# Minibinder design review: a hypothetical protein from Vibrio

Target sequence: MTFHTTRGNTMSDRQSVFREILTSYHAYADEPEKQRVMAVQSALEIIKADVAASGERKVYNIEQNMDKLSEYADAIQEALKKY

Starting binder: QSISERLARQYLFDRVREGLERALGGMEVSDEFVAEARDLLLEVLSDRDIAIMMERPLEVAAQ

All structures and binding effects here are computed rather than measured, and may be mistaken.

## Y11L+L45Q

If the binder takes Y11L+L45Q, its complex with the target is predicted to form far less readily. In the starting design, Y11 on helix 1 hydrogen-bonds to target E63, and loop residue L45 rests against target K58 and I62. The mutant cannot be placed reliably on the target. Losing the hydroxyl, making a nonpolar contact polar, or both could be responsible. The starting design remains the current lead.

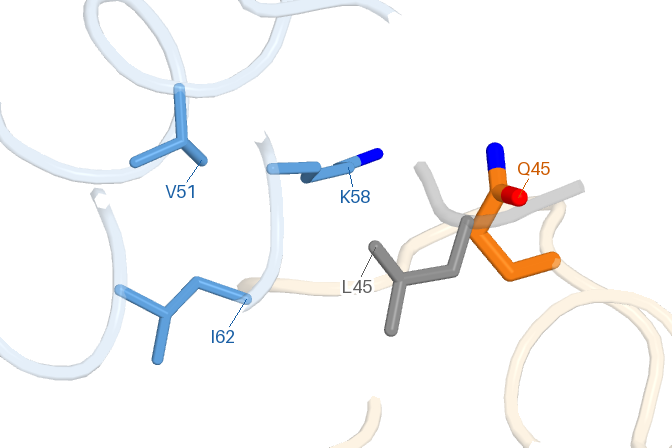
L45Q, with the old side chain in gray, the new one in orange, and target V51, K58 and I62 in blue. Here and below, any dashes link polar atoms that lie close in one sampled model; the discussion ignores those that don't recur across predictions.

## L20A+L45P+D49F

Per the model, L20A+L45P+D49F probably impairs recognition severely, and it is dropped. In the current lead, L20 meets target L69, L45 meets target K58 and I62, and D49 on helix 3 forms a salt bridge with that lysine. No dependable bound structure emerges. Alanine shortens a hydrophobic side chain, proline constrains the loop and phenylalanine removes a charge, so each is a plausible cause.

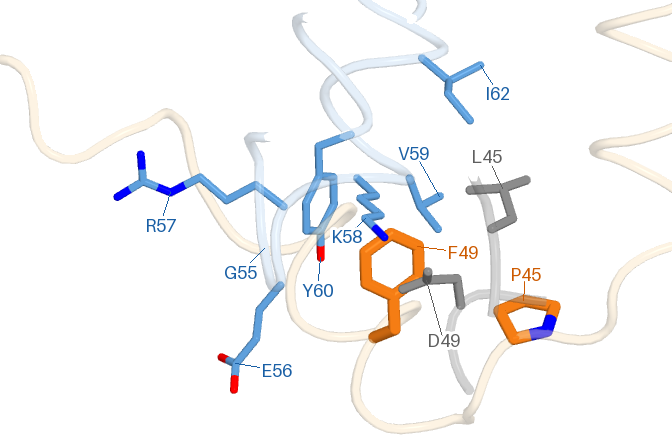
D49F+L45P, overlaid on the earlier design's pose, with target G55, E56, R57, K58, V59, Y60 and I62.

## L40F+M53A

Against the current lead, L40F+M53A is predicted to give a better binder, and both edits carry forward. On helix 2, F40 keeps leucine's contacts with target L44, E45 and K48, while A53 on helix 3 still reaches target V59. Binder L41 gains target I62, although A37 leaves target L44 and D49 loses its salt bridge. The ring may cover its patch more fully, but neither edit is tested alone.

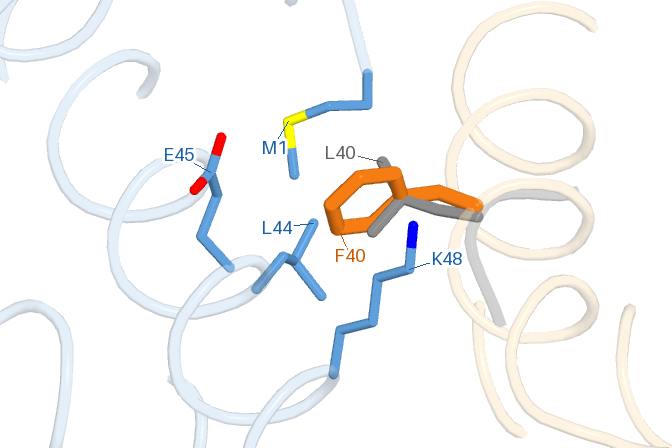
L40F beside target M1, L44, E45 and K48.

## R22H+A23E+F40L

With R22H+A23E+F40L, the modelled interaction is badly undermined, and the current lead stands. Before the edits, R22 pairs with target D67, A23 sits against target L69 and S70, and F40 covers target L44, E45 and K48. The mutant's placement is uncertain. Besides giving up the ring and probably the salt bridge, it puts a charged side chain where there may be room only for a small one.

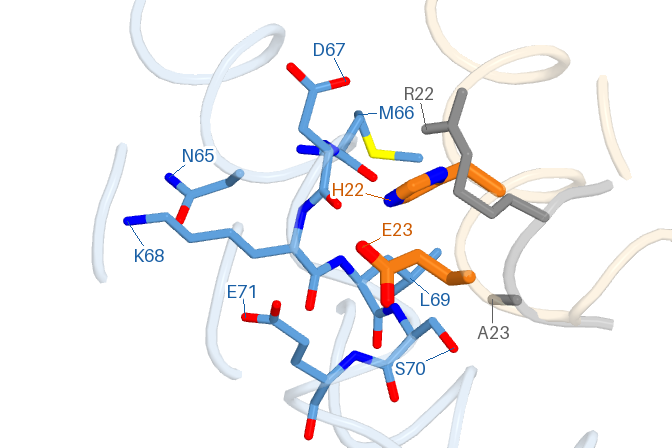
A23E+R22H, overlaid on the earlier design's pose, with target residues N65 through E71.

## L20F+F33P+A53K

If the binder takes L20F+F33P+A53K, the complex is expected to form less readily, so the edits are set aside. F20 keeps target L69 and adds L44 and M66, while K53 retains target V59. P33 loses phenylalanine's faint contact with target M1, V37 and Q41. Proline may disturb helix 2 enough to outweigh the extra packing, though the contacts do not establish this.

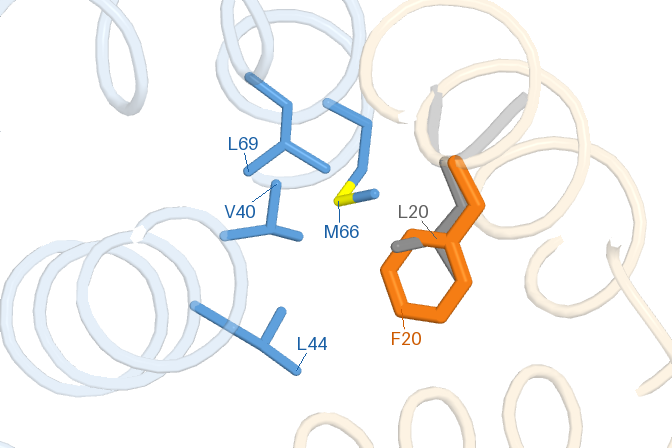
L20F among target V40, L44, M66 and L69.

## A8G

Per the model, A8G probably enhances recognition of the target, and it joins the current lead. Neither residue makes a lasting target contact from this helix 1 position. Elsewhere, binder L12 gains target V59, and V44 loses its backbone hydrogen bond to target K58. Glycine usually destabilizes helices, so the benefit is surprising and may reflect a small shift in how helix 1 sits.

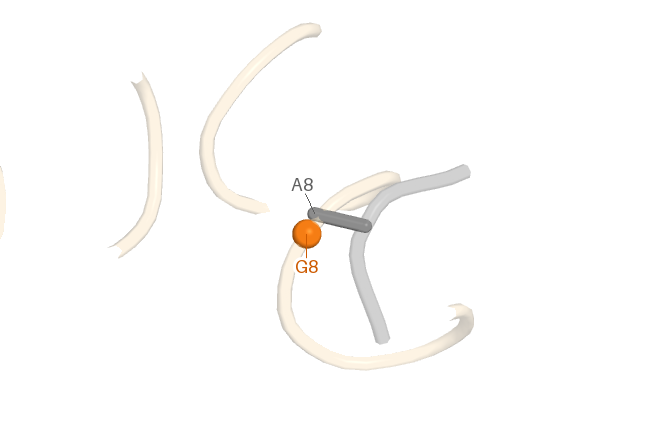
A8G, with no target residue close enough to draw.

## L24I+F40V

Against the current lead, L24I+F40V is predicted to give a much poorer binder and is not kept. Binder L24 spans target R36, V37 and V40, whereas I24 reaches only V40. At binder position 40, valine holds target K48 but loses L44 and E45. Both replacements branch close to the backbone and appear to lack the shape or reach needed along this target helix.

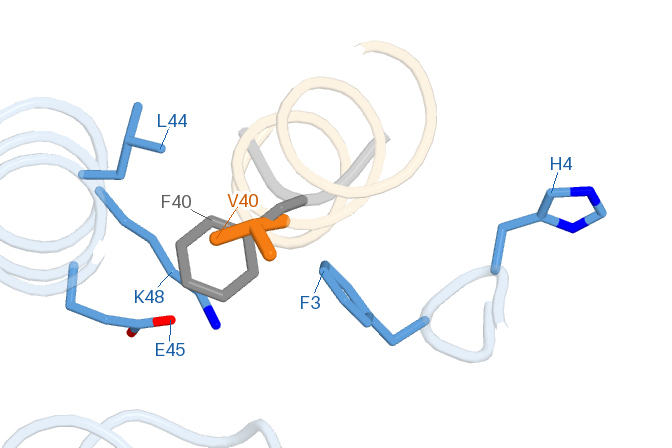
F40V with target F3, H4, L44, E45 and K48.

## S30T+E36A

Under S30T+E36A, the computed interaction is essentially undisturbed, and the current lead is retained. Loop position 30 has no stable target partner as serine or threonine. On helix 2, E36 only grazes target T2 and F3, so alanine seems to give up little.

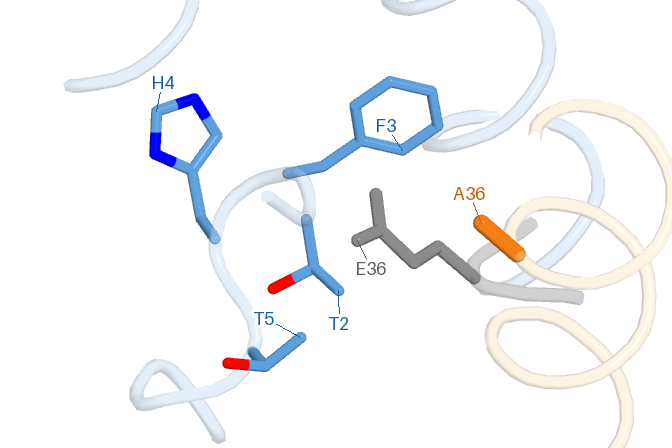
E36A near target T2, F3, H4 and T5.

## E36Q

If the binder takes E36Q, the complex is predicted to form about as readily, and the edit is not adopted. Where glutamate skims target T2 and F3, glutamine lies against F3 and hydrogen-bonds to its backbone. Binder Y11 also gains packing with target E63, while R56 approaches the like-charged target R57. These changes may offset each other, or this target loop may offer little to gain.

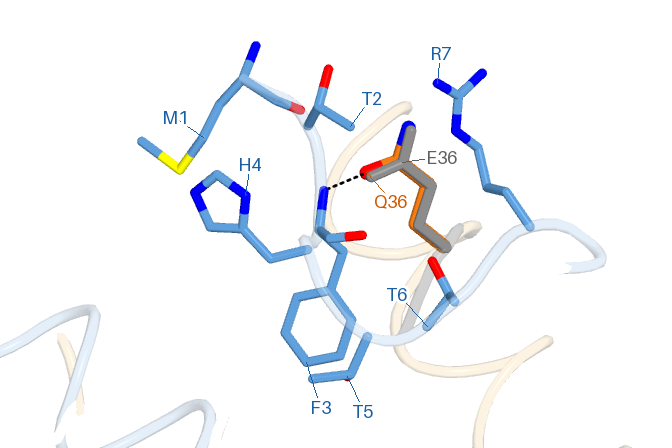
E36Q alongside target residues M1 through R7.

## L12F

Per the model, L12F probably impairs recognition, so leucine stays. Both side chains contact target V59 and I62 from helix 1, but their surroundings change. Binder Y11 loses packing with target V59, R15 loses target E63, and L41 trades target I62 for I47. The larger ring may be accommodated at its neighbours' expense.

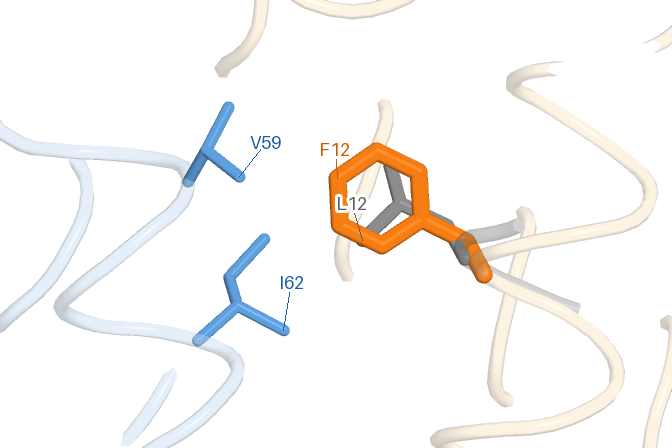
L12F against target V59 and I62.

## Y11K+R15W

Against the current lead, Y11K+R15W is predicted to give a far poorer binder and is discarded. Y11 lies on target V59 and hydrogen-bonds to E63, but K11 holds neither, despite a charge that could complement the glutamate. W15 keeps arginine's contact with target E63 and adds V59, which binder L12 loses. Removing the tyrosine is a likely cost, though the bulky tryptophan may contribute.

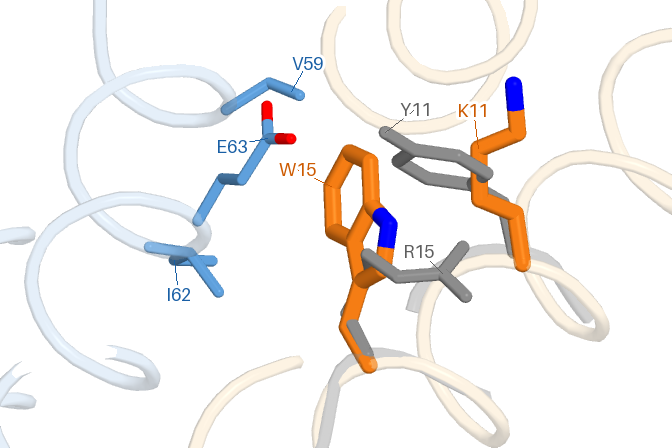
R15W+Y11K with target V59, I62 and E63.

## F33K+A37I+L41F

With F33K+A37I+L41F, the predicted interaction is about unchanged, and the current lead stands. Along helix 2, K33 gives up marginal contacts, I37 firms up the contact with target L44, and F41 extends beyond target K48 and I62 to L44, I47 and M66. However, binder L20 loses target L69, and L24 loses target R36. Added bulk on helix 2 may simply displace packing by helix 1.

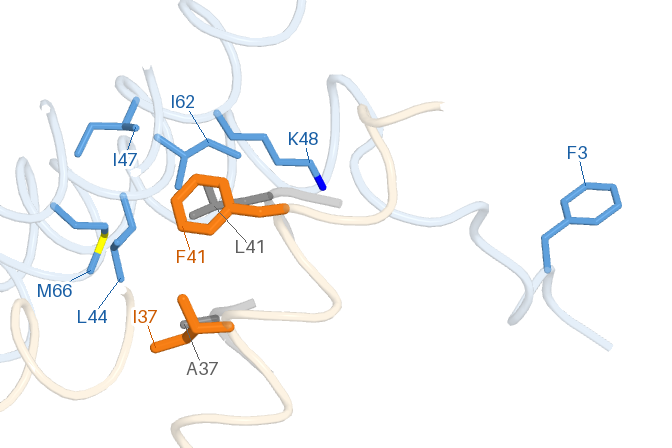
L41F+A37I with target F3, L44, I47, K48, I62 and M66.

## G19F+M27K+V44E

If the binder takes G19F+M27K+V44E, the complex is expected to form less readily, and the mutant is dropped. G19 only brushes the target, whereas F19 reaches its E63, M66 and D67. In the loop, K27 forms a salt bridge with target E33 but loses methionine's contact with R36. E44 keeps valine's partners, target K48, V51 and A52. Placing a carboxylate on that largely nonpolar patch may cost more than the new contacts return.

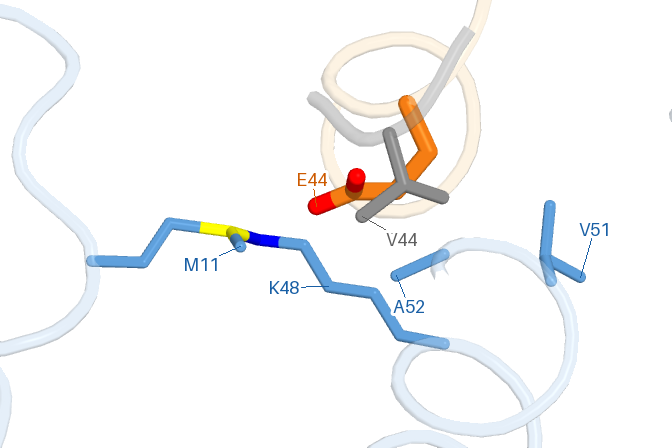
V44E near target M11, K48, V51 and A52.

## R15E+L24I+D49N

Per the model, R15E+L24I+D49N probably impairs recognition greatly, and none of it carries forward. In the current lead, R15 contacts target E63, L24 covers target R36, V37 and V40, and D49 lies against target K58. The mutant has no trustworthy bound arrangement. E15 could repel target E63, N49 removes a charge complementary to the lysine, and isoleucine may again fit poorly.

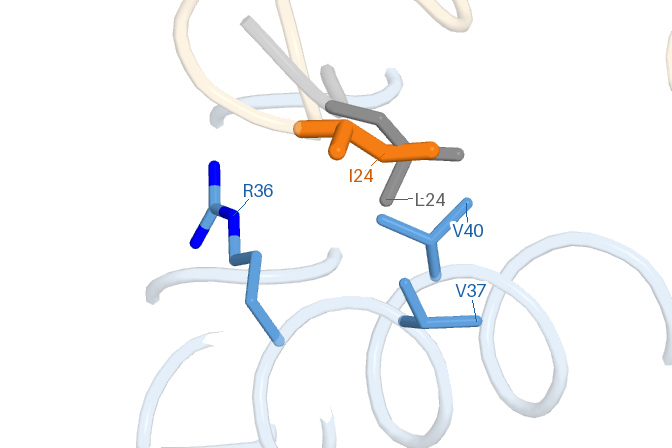
L24I with target R36, V37 and V40.

## R15K+V16I+M27E

Against the current lead, R15K+V16I+M27E is predicted to give a much weaker binder and is set aside. The original R15 meets target E63, V16 meets target M66, and M27 meets target E33 and R36. The new contacts cannot be assigned with confidence. E27 may repel target E33, although the two conservative edits could also upset a close fit.

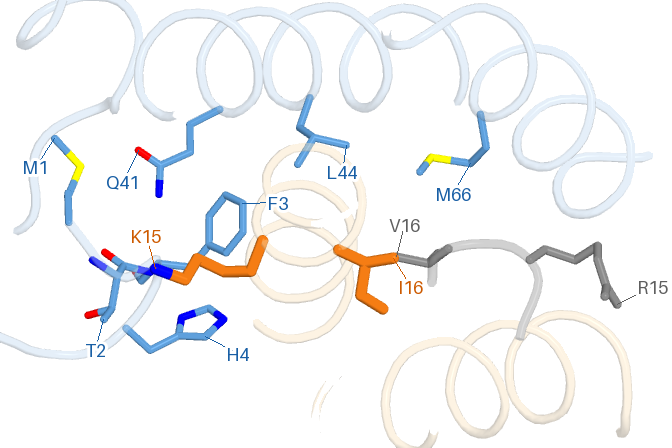
V16I+R15K, overlaid on the earlier design's pose, with target M1, T2, F3, H4, Q41, L44 and M66.

## M54A+P57Y+V60E

Due to M54A+P57Y+V60E, the modelled interaction is reinforced, and this mutant becomes the current lead. None of these helix 3 positions steadily touches the target before or after. Binder I52 gains target V59 as Y11 and L12 leave it, Y11 settles against target E63, and V44 recovers its backbone hydrogen bond to target K58. Replacing proline may make the helix more regular, but the apparently indirect benefit cannot be assigned to one edit.

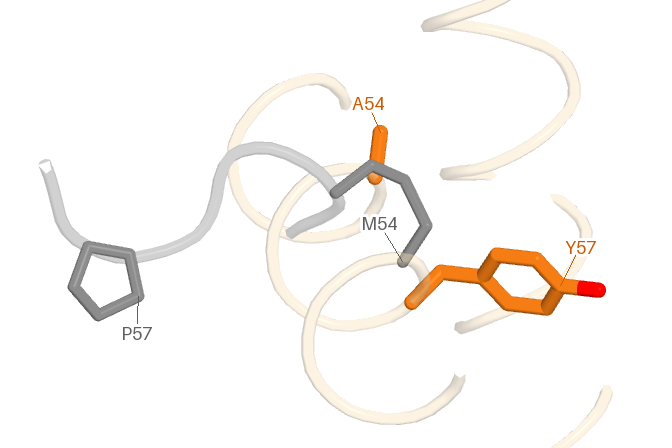
M54A+P57Y, with the old binder overlaid on the new pose and no target residue close enough to draw.

## D49W+R56T

If the binder takes D49W+R56T, the complex is predicted to form far less readily, so the current lead is kept. W49 exchanges aspartate's contact with target K58 for V59 and I62, while binder L41 and L45 both lose target I62. T56 gives up arginine's salt bridge to target E63 and scarcely reaches V59. Crowding by tryptophan and the loss of complementary charges are both plausible causes.

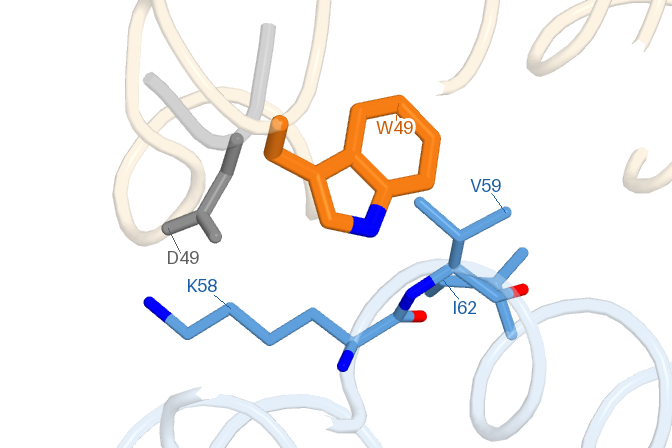
D49W beside target K58, V59 and I62.

## A8G+L40F+M53A+M54A+P57Y+V60E

The best design overall carries these accumulated edits and is predicted to bind far better than the starting binder.

Final sequence: QSISERLGRQYLFDRVREGLERALGGMEVSDEFVAEARDFLLEVLSDRDIAIAAERYLEEAAQ

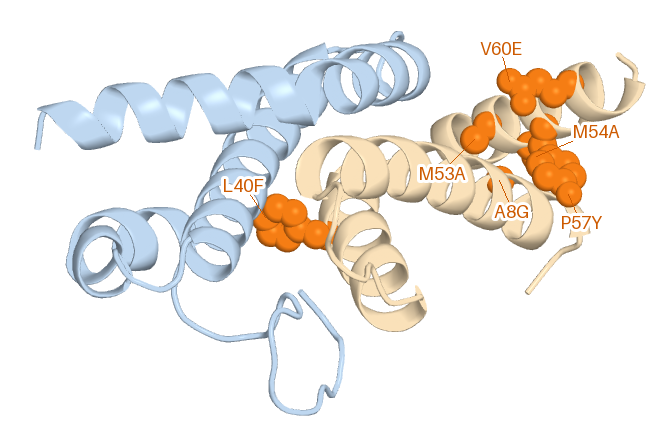
The final complex, with the target in pale blue, the binder in pale orange and side chains that differ from the start as orange spheres.

The predictions favor a broad, mostly nonpolar binding face. From helix 1, L12, V16 and L20 meet target I62, M66 and L69, respectively. The small A23 sits against target L69 and S70, L24 covers target R36, V37 and V40, and loop residue M27 reaches target E33 and R36. From helix 2 and the following loop, aromatic F40 covers target L44, E45 and K48, while aliphatic L41, V44 and L45 together engage target K48, V51, A52, K58 and I62.

Around that face, the favored design complements the target's charges. Binder Y11, R15 and R56 offer a hydroxyl and positive side chains to target E63, while acidic E43 and D49 sit by target K48 and K58. Most of these preferences are inferred from combined edits or retained contacts, so their individual weights are uncertain.

The predictions argue against phenylalanine at binder position 12 and, less directly, against shrinking positions 20 or 40, isoleucine at 24, acids at 15, 23, 27 or 44, and glutamine or proline at 45. Extra contacts alone bring no dependable benefit, whether with the target's N-terminal loop or through bulkier interface residues. Positions without target contacts deserve attention, since both A8G and M54A+P57Y+V60E improve predicted binding.